Interviewer: How does a nanobody grip a site that offers small hydrophobic side chains on a helix, an acidic residue beside them, and the polar backbone of a strand? The target is a BON domain-containing protein from Betaproteobacteria.

Target: MKMQLHALPFDSQIRVLKAVDDQIITAKIQTALVQHESMQHAFIHVQTFAGGVELTGWVSKAAQKQLAVALAADIQGVSYVVNNLSVRG

Starting nanobody: DVQLVESGGGLVQPGGSLRLSCAASGDIFVIPSMGWYRQAPGKQRELVATISYTGITNYADSVKGRFTISRDNAKNTVYLQMNSLRPEDTAVYYCNARVSLRNGPIEDYWGQGTLVTVSS

Structure prediction before any mutation:
Amino acid sequence: MKMQLHALPFDSQIRVLKAVDDQIITAKIQTALVQHESMQHAFIHVQTFAGGVELTGWVSKAAQKQLAVALAADIQGVSYVVNNLSVRG
Amino acid sequence: DVQLVESGGGLVQPGGSLRLSCAASGDIFVIPSMGWYRQAPGKQRELVATISYTGITNYADSVKGRFTISRDNAKNTVYLQMNSLRPEDTAVYYCNARVSLRNGPIEDYWGQGTLVTVSS
């Protein structure tokens, strides 16, 4: 690819970079969820598209929903999060 | 809609202390990050401190050891304890929150600022 990123308007350059990074974003979110001591007893599937993240699956405590969204939102390139997690006690 | 309201600013002598507070209200699901920025006259707005939902902090070098950021997740409130204040700390201090609404974009919100003046 020889597209010169800096020849695009600034907002378009940002969107292109985010699209390239979706696989990296998913991996970073998955790592953060697996490694966080308060995310035990949860099963979360992560999909990323154009900087938007969808979380599906289940958590054992309601507070884990907020934590999962916060961990995903802290990853560079994430512009919104769709929270489709359920709580199963 | 989300609103941030700062409080705690004022006039203080060099070496003194102030505690800033900022409460976020509105339709909020979670606030991944909260922080404080400041802007002195004629200067660019600069980062003072940030704190994540899980308590991870970051400080500007100029305030390390003197300022402490903390948050209360149940109240959606962030605090800045400012000790050993110096005249160069004089600025308008702005609260920032990176907010996730229920199923929506993650957006930055800003307070209107609170003035801190350090002067004899």

Designer: It has to match each kind of surface. Numbering sequentially along each chain, the nanobody's F29, V30 and P32 in CDR1 and Y53 in CDR2 cover the target helix from K65 to A73. Its T54 touches target H36, while CDR3 hydrogen-bonds to backbone around target V78 to N83. Every structure and binding effect here is computed, not measured.

Interviewer: Take F29L/V30T/P105A. F29 rests on target K65, Q66 and V69, V30 on Q66 and V69, and P105 in CDR3 grazes S79 and Y80. How does recognition change?

Designer: Predicted recognition worsens sharply, and no reliable pose emerges. A smaller, more polar CDR1 may cover the helix poorly, but the mutations can't be judged separately.

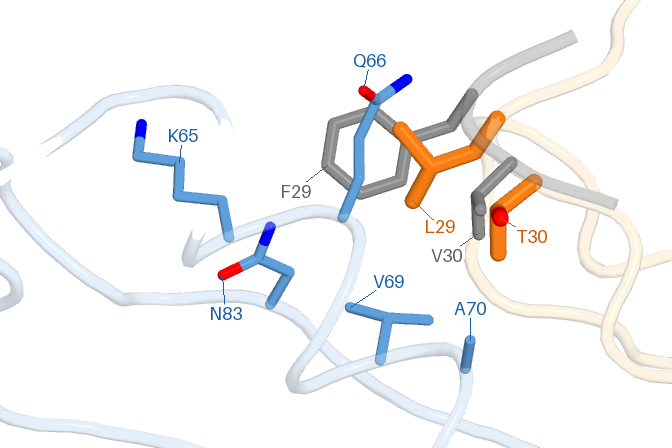
F29L and V30T near target K65, Q66 and V69, with old side chains gray, new ones orange and target residues blue. These views use one predicted model apiece and draw its polar contacts as dashes; the description keeps to bonds found in a majority of the models.

Interviewer: I106 in CDR3 contacts target A73, S79 and Y80, with a backbone hydrogen bond to S79. Is the effect of I106V on affinity positive, negative or null?

Designer: About null, as predicted. Valine keeps those contacts, so isoleucine's extra carbon seems dispensable. The starting design remains the current lead.

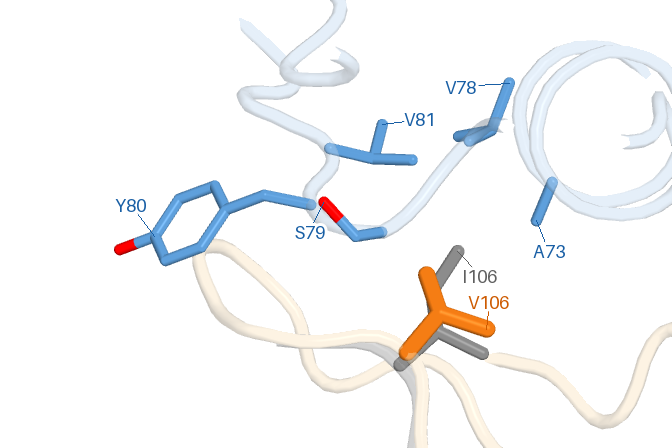
I106V beside target A73, S79 and Y80.

Interviewer: P32 sits on target A70 and A73, Y53 on Q66, L67 and A70, and G104 in CDR3 skims Y80 and V81. How would P32S/Y53W/G104V change the interaction?

Designer: It is expected to weaken it greatly, leaving no credible pose. Helix packing and CDR3 flexibility could both suffer, so the cause is unresolved.

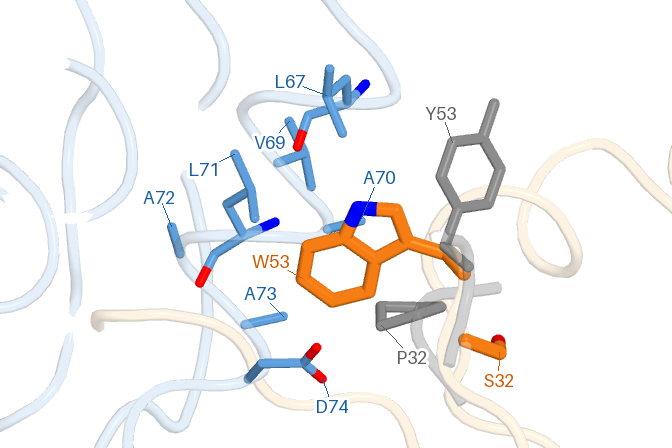
Y53W and P32S overlaid on the lead's pose, near target L67, A70 and A73.

Interviewer: Suppose I can only afford better binders. Does Y53P, replacing that ring against Q66, L67 and A70, qualify?

Designer: It doesn't; predicted binding falls steeply, with no dependable pose. Proline probably can't cover the same surface, and it may distort CDR2.

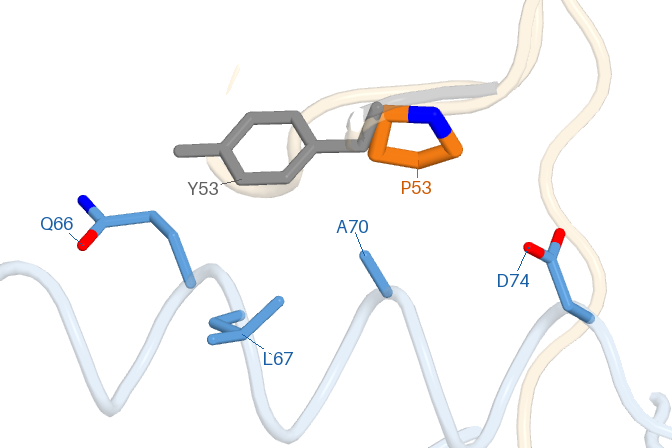
Y53P overlaid on the lead's pose, near target Q66, L67 and A70.

Interviewer: F29W/S52I/I106V changes the phenylalanine on the helix, a CDR2 serine grazing target D74, and the isoleucine by S79. What happens to recognition?

Designer: It becomes far worse in the prediction, and the pose is uncertain. I106V alone is tolerated, which casts suspicion on the added bulk at 29 or 52.

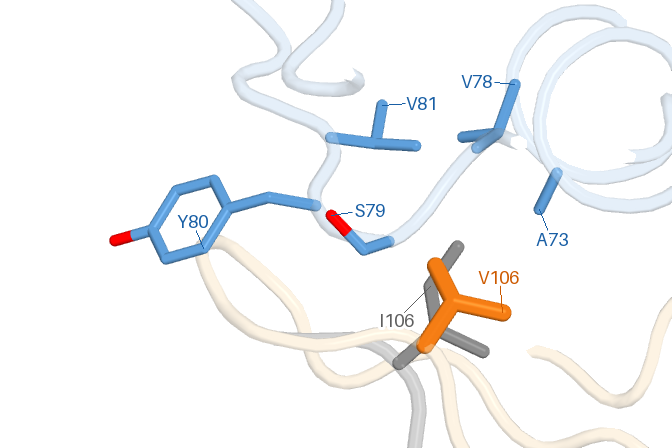
I106V beside target A73, S79 and Y80.

Interviewer: S100 in CDR3 only brushes target V69. Which way does S100I move affinity?

Designer: The computed effect is positive, making this the current lead. Isoleucine reaches target V81, and the binder's N103 settles against V82 and N83, though R98 loses its hydrogen bond to target A73. Hydrophobic contact with the strand plausibly helps in this version of the loop.

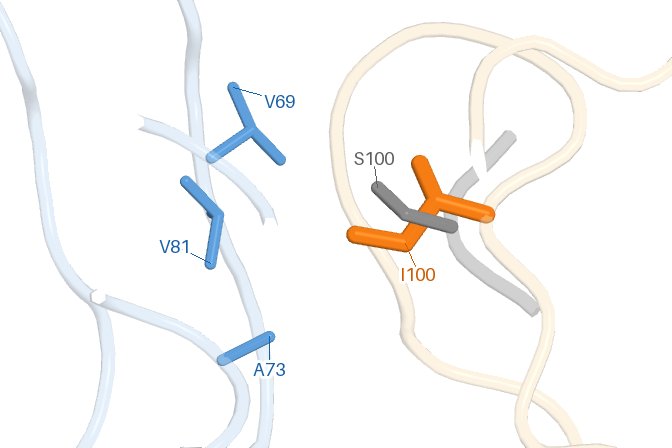
S100I among target V69, A73 and V81.

Interviewer: P32 lies over target A70 and A73. What would P32R do to the interaction?

Designer: It would weaken it severely, by prediction, with no convincing pose. A long, charged side chain probably fits badly where a compact ring meets alanines.

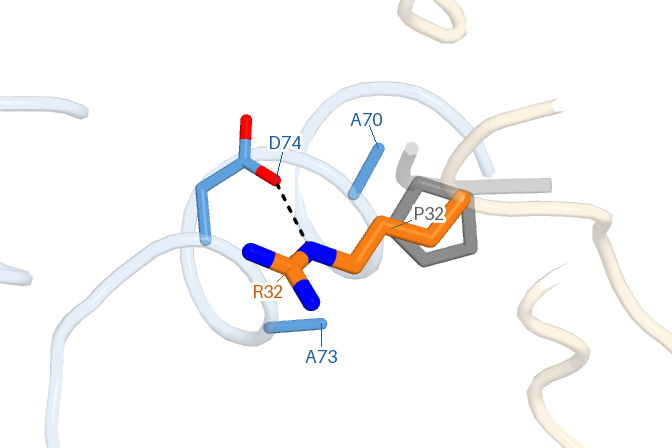
P32R near target A70, A73 and D74.

Interviewer: Does F29M, replacing the ring on target K65, Q66 and V69, earn a place as an improvement?

Designer: No, predicted binding drops a long way. Methionine retains V69, reaches N83 and makes a backbone hydrogen bond to Q66, but loses the packing on K65 and Q66. A flexible chain seems a poor substitute for a flat ring.

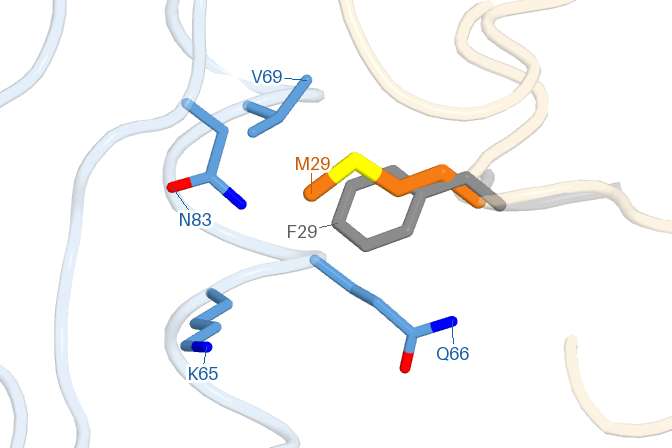
F29M near target K65, Q66, V69 and N83.

Interviewer: S33 in CDR1 hardly reaches target D74. How does S33R alter recognition?

Designer: Modelled recognition improves, and S33R joins S100I in the current lead. Arginine forms a salt bridge with D74, probably because it supplies both the reach and the positive charge that serine lacks.

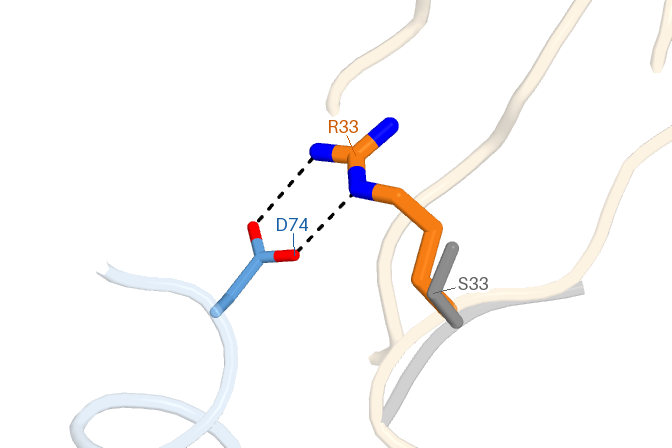
S33R beside target D74.

Interviewer: P105 makes only glancing contact with target S79 and Y80. Is P105R positive, negative or null for affinity?

Designer: Strongly negative, in the prediction. Arginine touches them just as lightly, and despite some gains elsewhere, the binder's N103 loses its hold on target V82 and N83. Proline may matter mainly by shaping the loop.

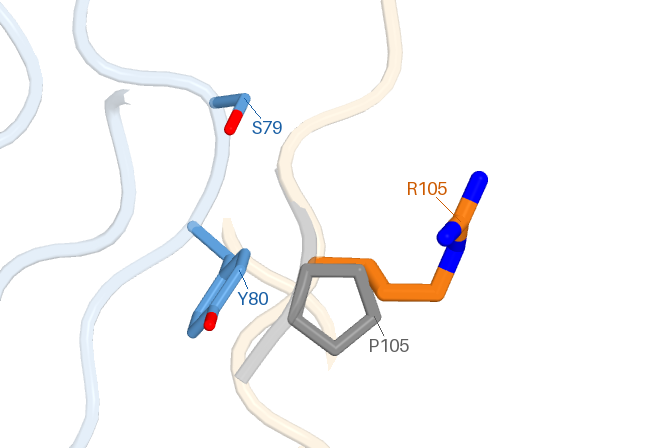
P105R near target S79 and Y80.

Interviewer: N103 itself lies against target V82 and N83 and hydrogen-bonds to the N83 backbone. How would N103L affect the interaction?

Designer: The prediction is a much weaker one. Leucine finds no stable contact, and the backbone bonds from binder G104 to target V81 and binder I106 to target S79 disappear. In this loop, asparagine apparently helps hold CDR3 along the strand.

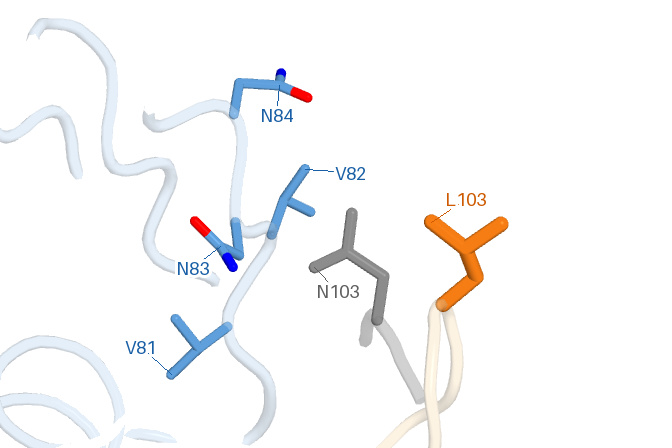
N103L near target V81, V82 and N83.

Interviewer: F29H puts a different ring where phenylalanine meets target K65, Q66 and V69. Is it worth paying for?

Designer: It isn't; expected binding declines sharply, with no trustworthy pose. Histidine is smaller and more polar, suggesting that aromatic character alone is insufficient.

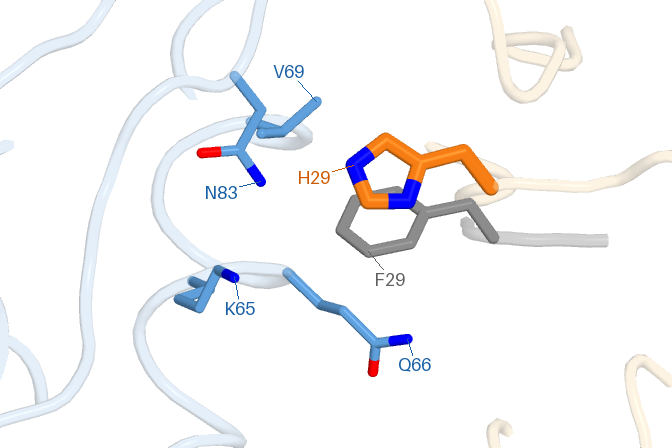
F29H near target K65, Q66 and V69.

Interviewer: In the lead's CDR3, R98 skims target V78, I100 contacts V81, and G104 bonds to V81 backbone to backbone. How does R98T/I100L/G104V change recognition?

Designer: Predicted recognition deteriorates badly, and no pose is convincing. Valine might deny the backbone a shape that glycine allows, but G104V is never seen alone.

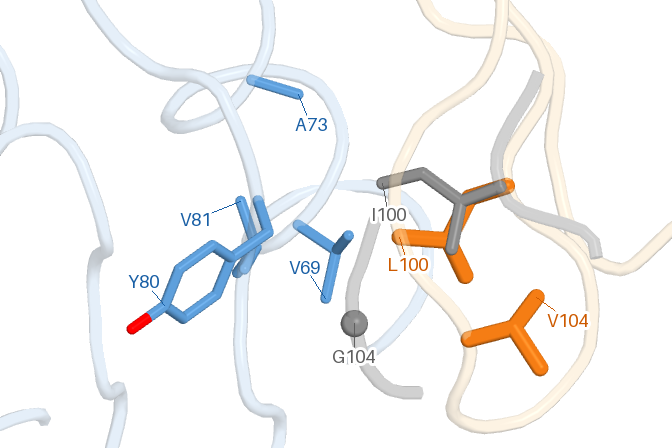
I100L and G104V overlaid on the lead's pose, near target V69, A73, Y80 and V81.

Interviewer: S52 sits at the edge of contact with target D74. What is the effect of S52T on affinity?

Designer: Negative, as modelled, so the lead stays. Threonine does press against D74. Its methyl might crowd the acid that binder R33 pairs with, but the contacts don't establish why it fares worse.

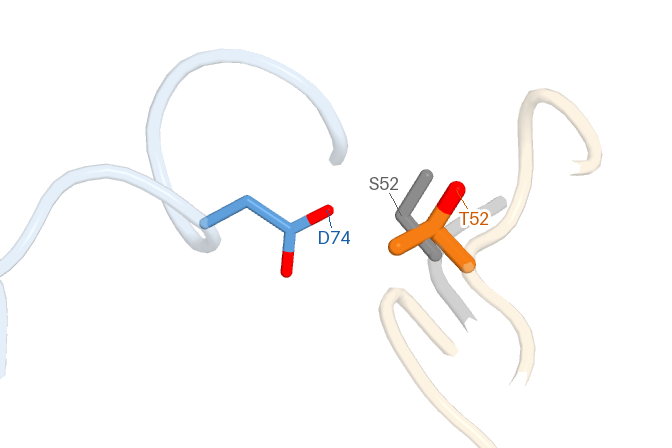
S52T beside target D74.

Interviewer: Consider N103L/P105R/I106V. N103 holds target V82 and N83, P105 grazes S79 and Y80, and I106 spans A73 and V78 through Y80. How would the interaction respond?

Designer: It is predicted to weaken greatly. L103 makes a backbone hydrogen bond to Y80, R105 leans on Y80, and V106 keeps S79 and Y80 but lets go of A73 and V78. N103L and P105R each hurt alone, so either could contribute.

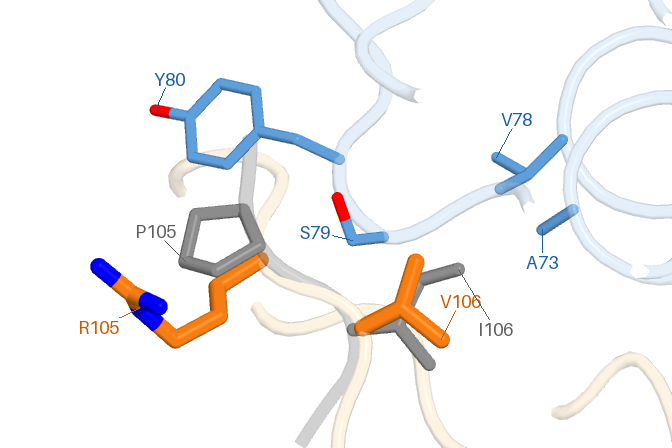
I106V and P105R near target A73, V78, S79 and Y80.

Interviewer: I100A/N103L/I106V changes the isoleucine on target V81, along with that same asparagine on V82 and N83 and the isoleucine by S79. Does it qualify as an improvement?

Designer: It does; predicted binding rises, and this becomes the current lead. A100 only brushes V69 and A73, L103 makes a backbone bond to Y80, and V106 holds A73, S79 and Y80. Binder R98 regains its bond to target A73, while binder V30 and P32 add contacts with A70 and D74, respectively. Perhaps a small residue at 100, with proline kept at 105, lets the loop reseat and accommodate leucine. No single mutation can take the credit.

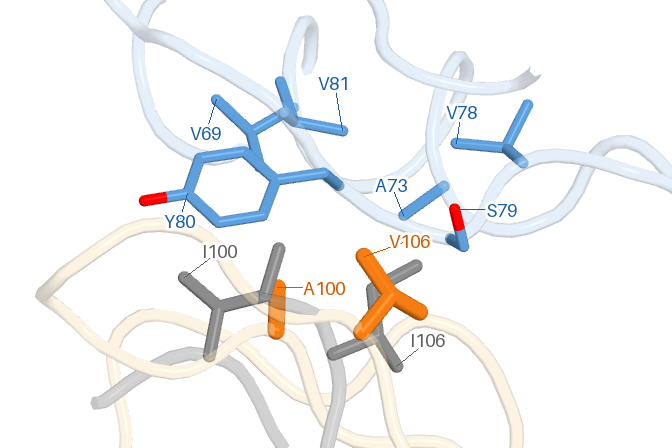
I106V and I100A near target V69, A73, S79, Y80 and V81.

Interviewer: R102 in CDR3 has no lasting contact with the target. How does R102L alter recognition?

Designer: Predicted recognition is essentially unchanged, so the lead keeps arginine. Leucine makes no lasting contact either, which probably explains the indifference.

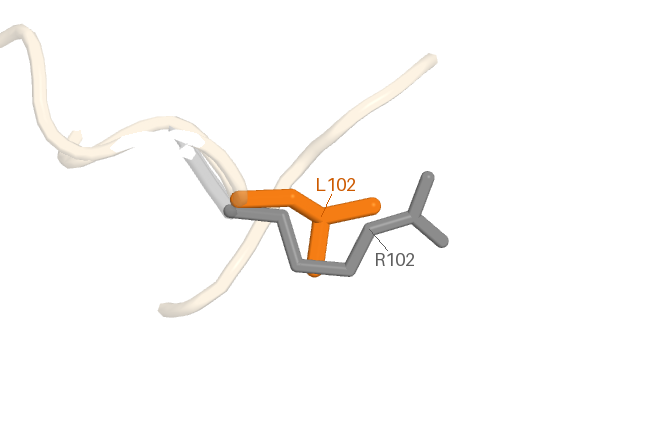
R102L, with no target residue close enough to be drawn.

Interviewer: Which design comes out best overall?

Designer: The one carrying S33R/S100A/N103L/I106V relative to the start. It is predicted to bind far better, with a confidently modelled interface.

Its sequence: DVQLVESGGGLVQPGGSLRLSCAASGDIFVIPRMGWYRQAPGKQRELVATISYTGITNYADSVKGRFTISRDNAKNTVYLQMNSLRPEDTAVYYCNARVALRLGPVEDYWGQGTLVTVSS

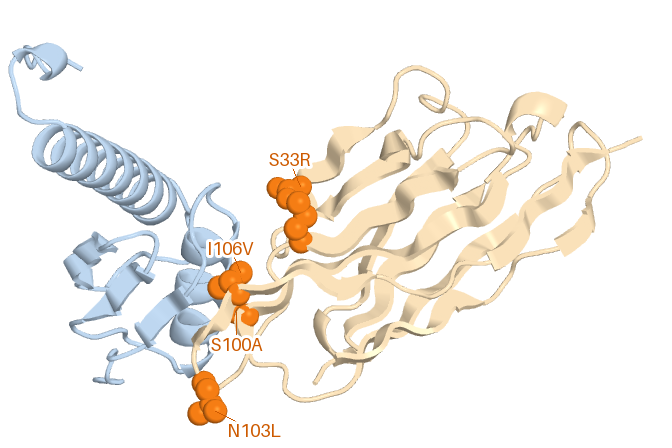
The whole final complex, with the target pale blue, the binder pale orange and side chains that differ from the start as orange spheres.

Interviewer: What does this target want from a binder?

Designer: Over the target helix, the predictions favor keeping phenylalanine at 29, compact V30 and P32, and tyrosine at 53. Target D74 suits a long, positive partner at 33, with a small serine left at 52.

Along the strand, they favor a CDR3 that presents its backbone: L103 to target Y80, G104 to V81, and V106 to S79, while R98 bonds to the backbone of target A73 and V78. That goes with keeping glycine at 104, proline at 105, and valine or isoleucine at 106. Positions 100 and 103 seem linked, since isoleucine fares well with asparagine, and alanine with leucine when V106 is also present.

The predictions argue against arginine at 32 or 105, proline at 53, methionine or histidine at 29, threonine at 52, and leucine at 103 without accompanying changes in the loop.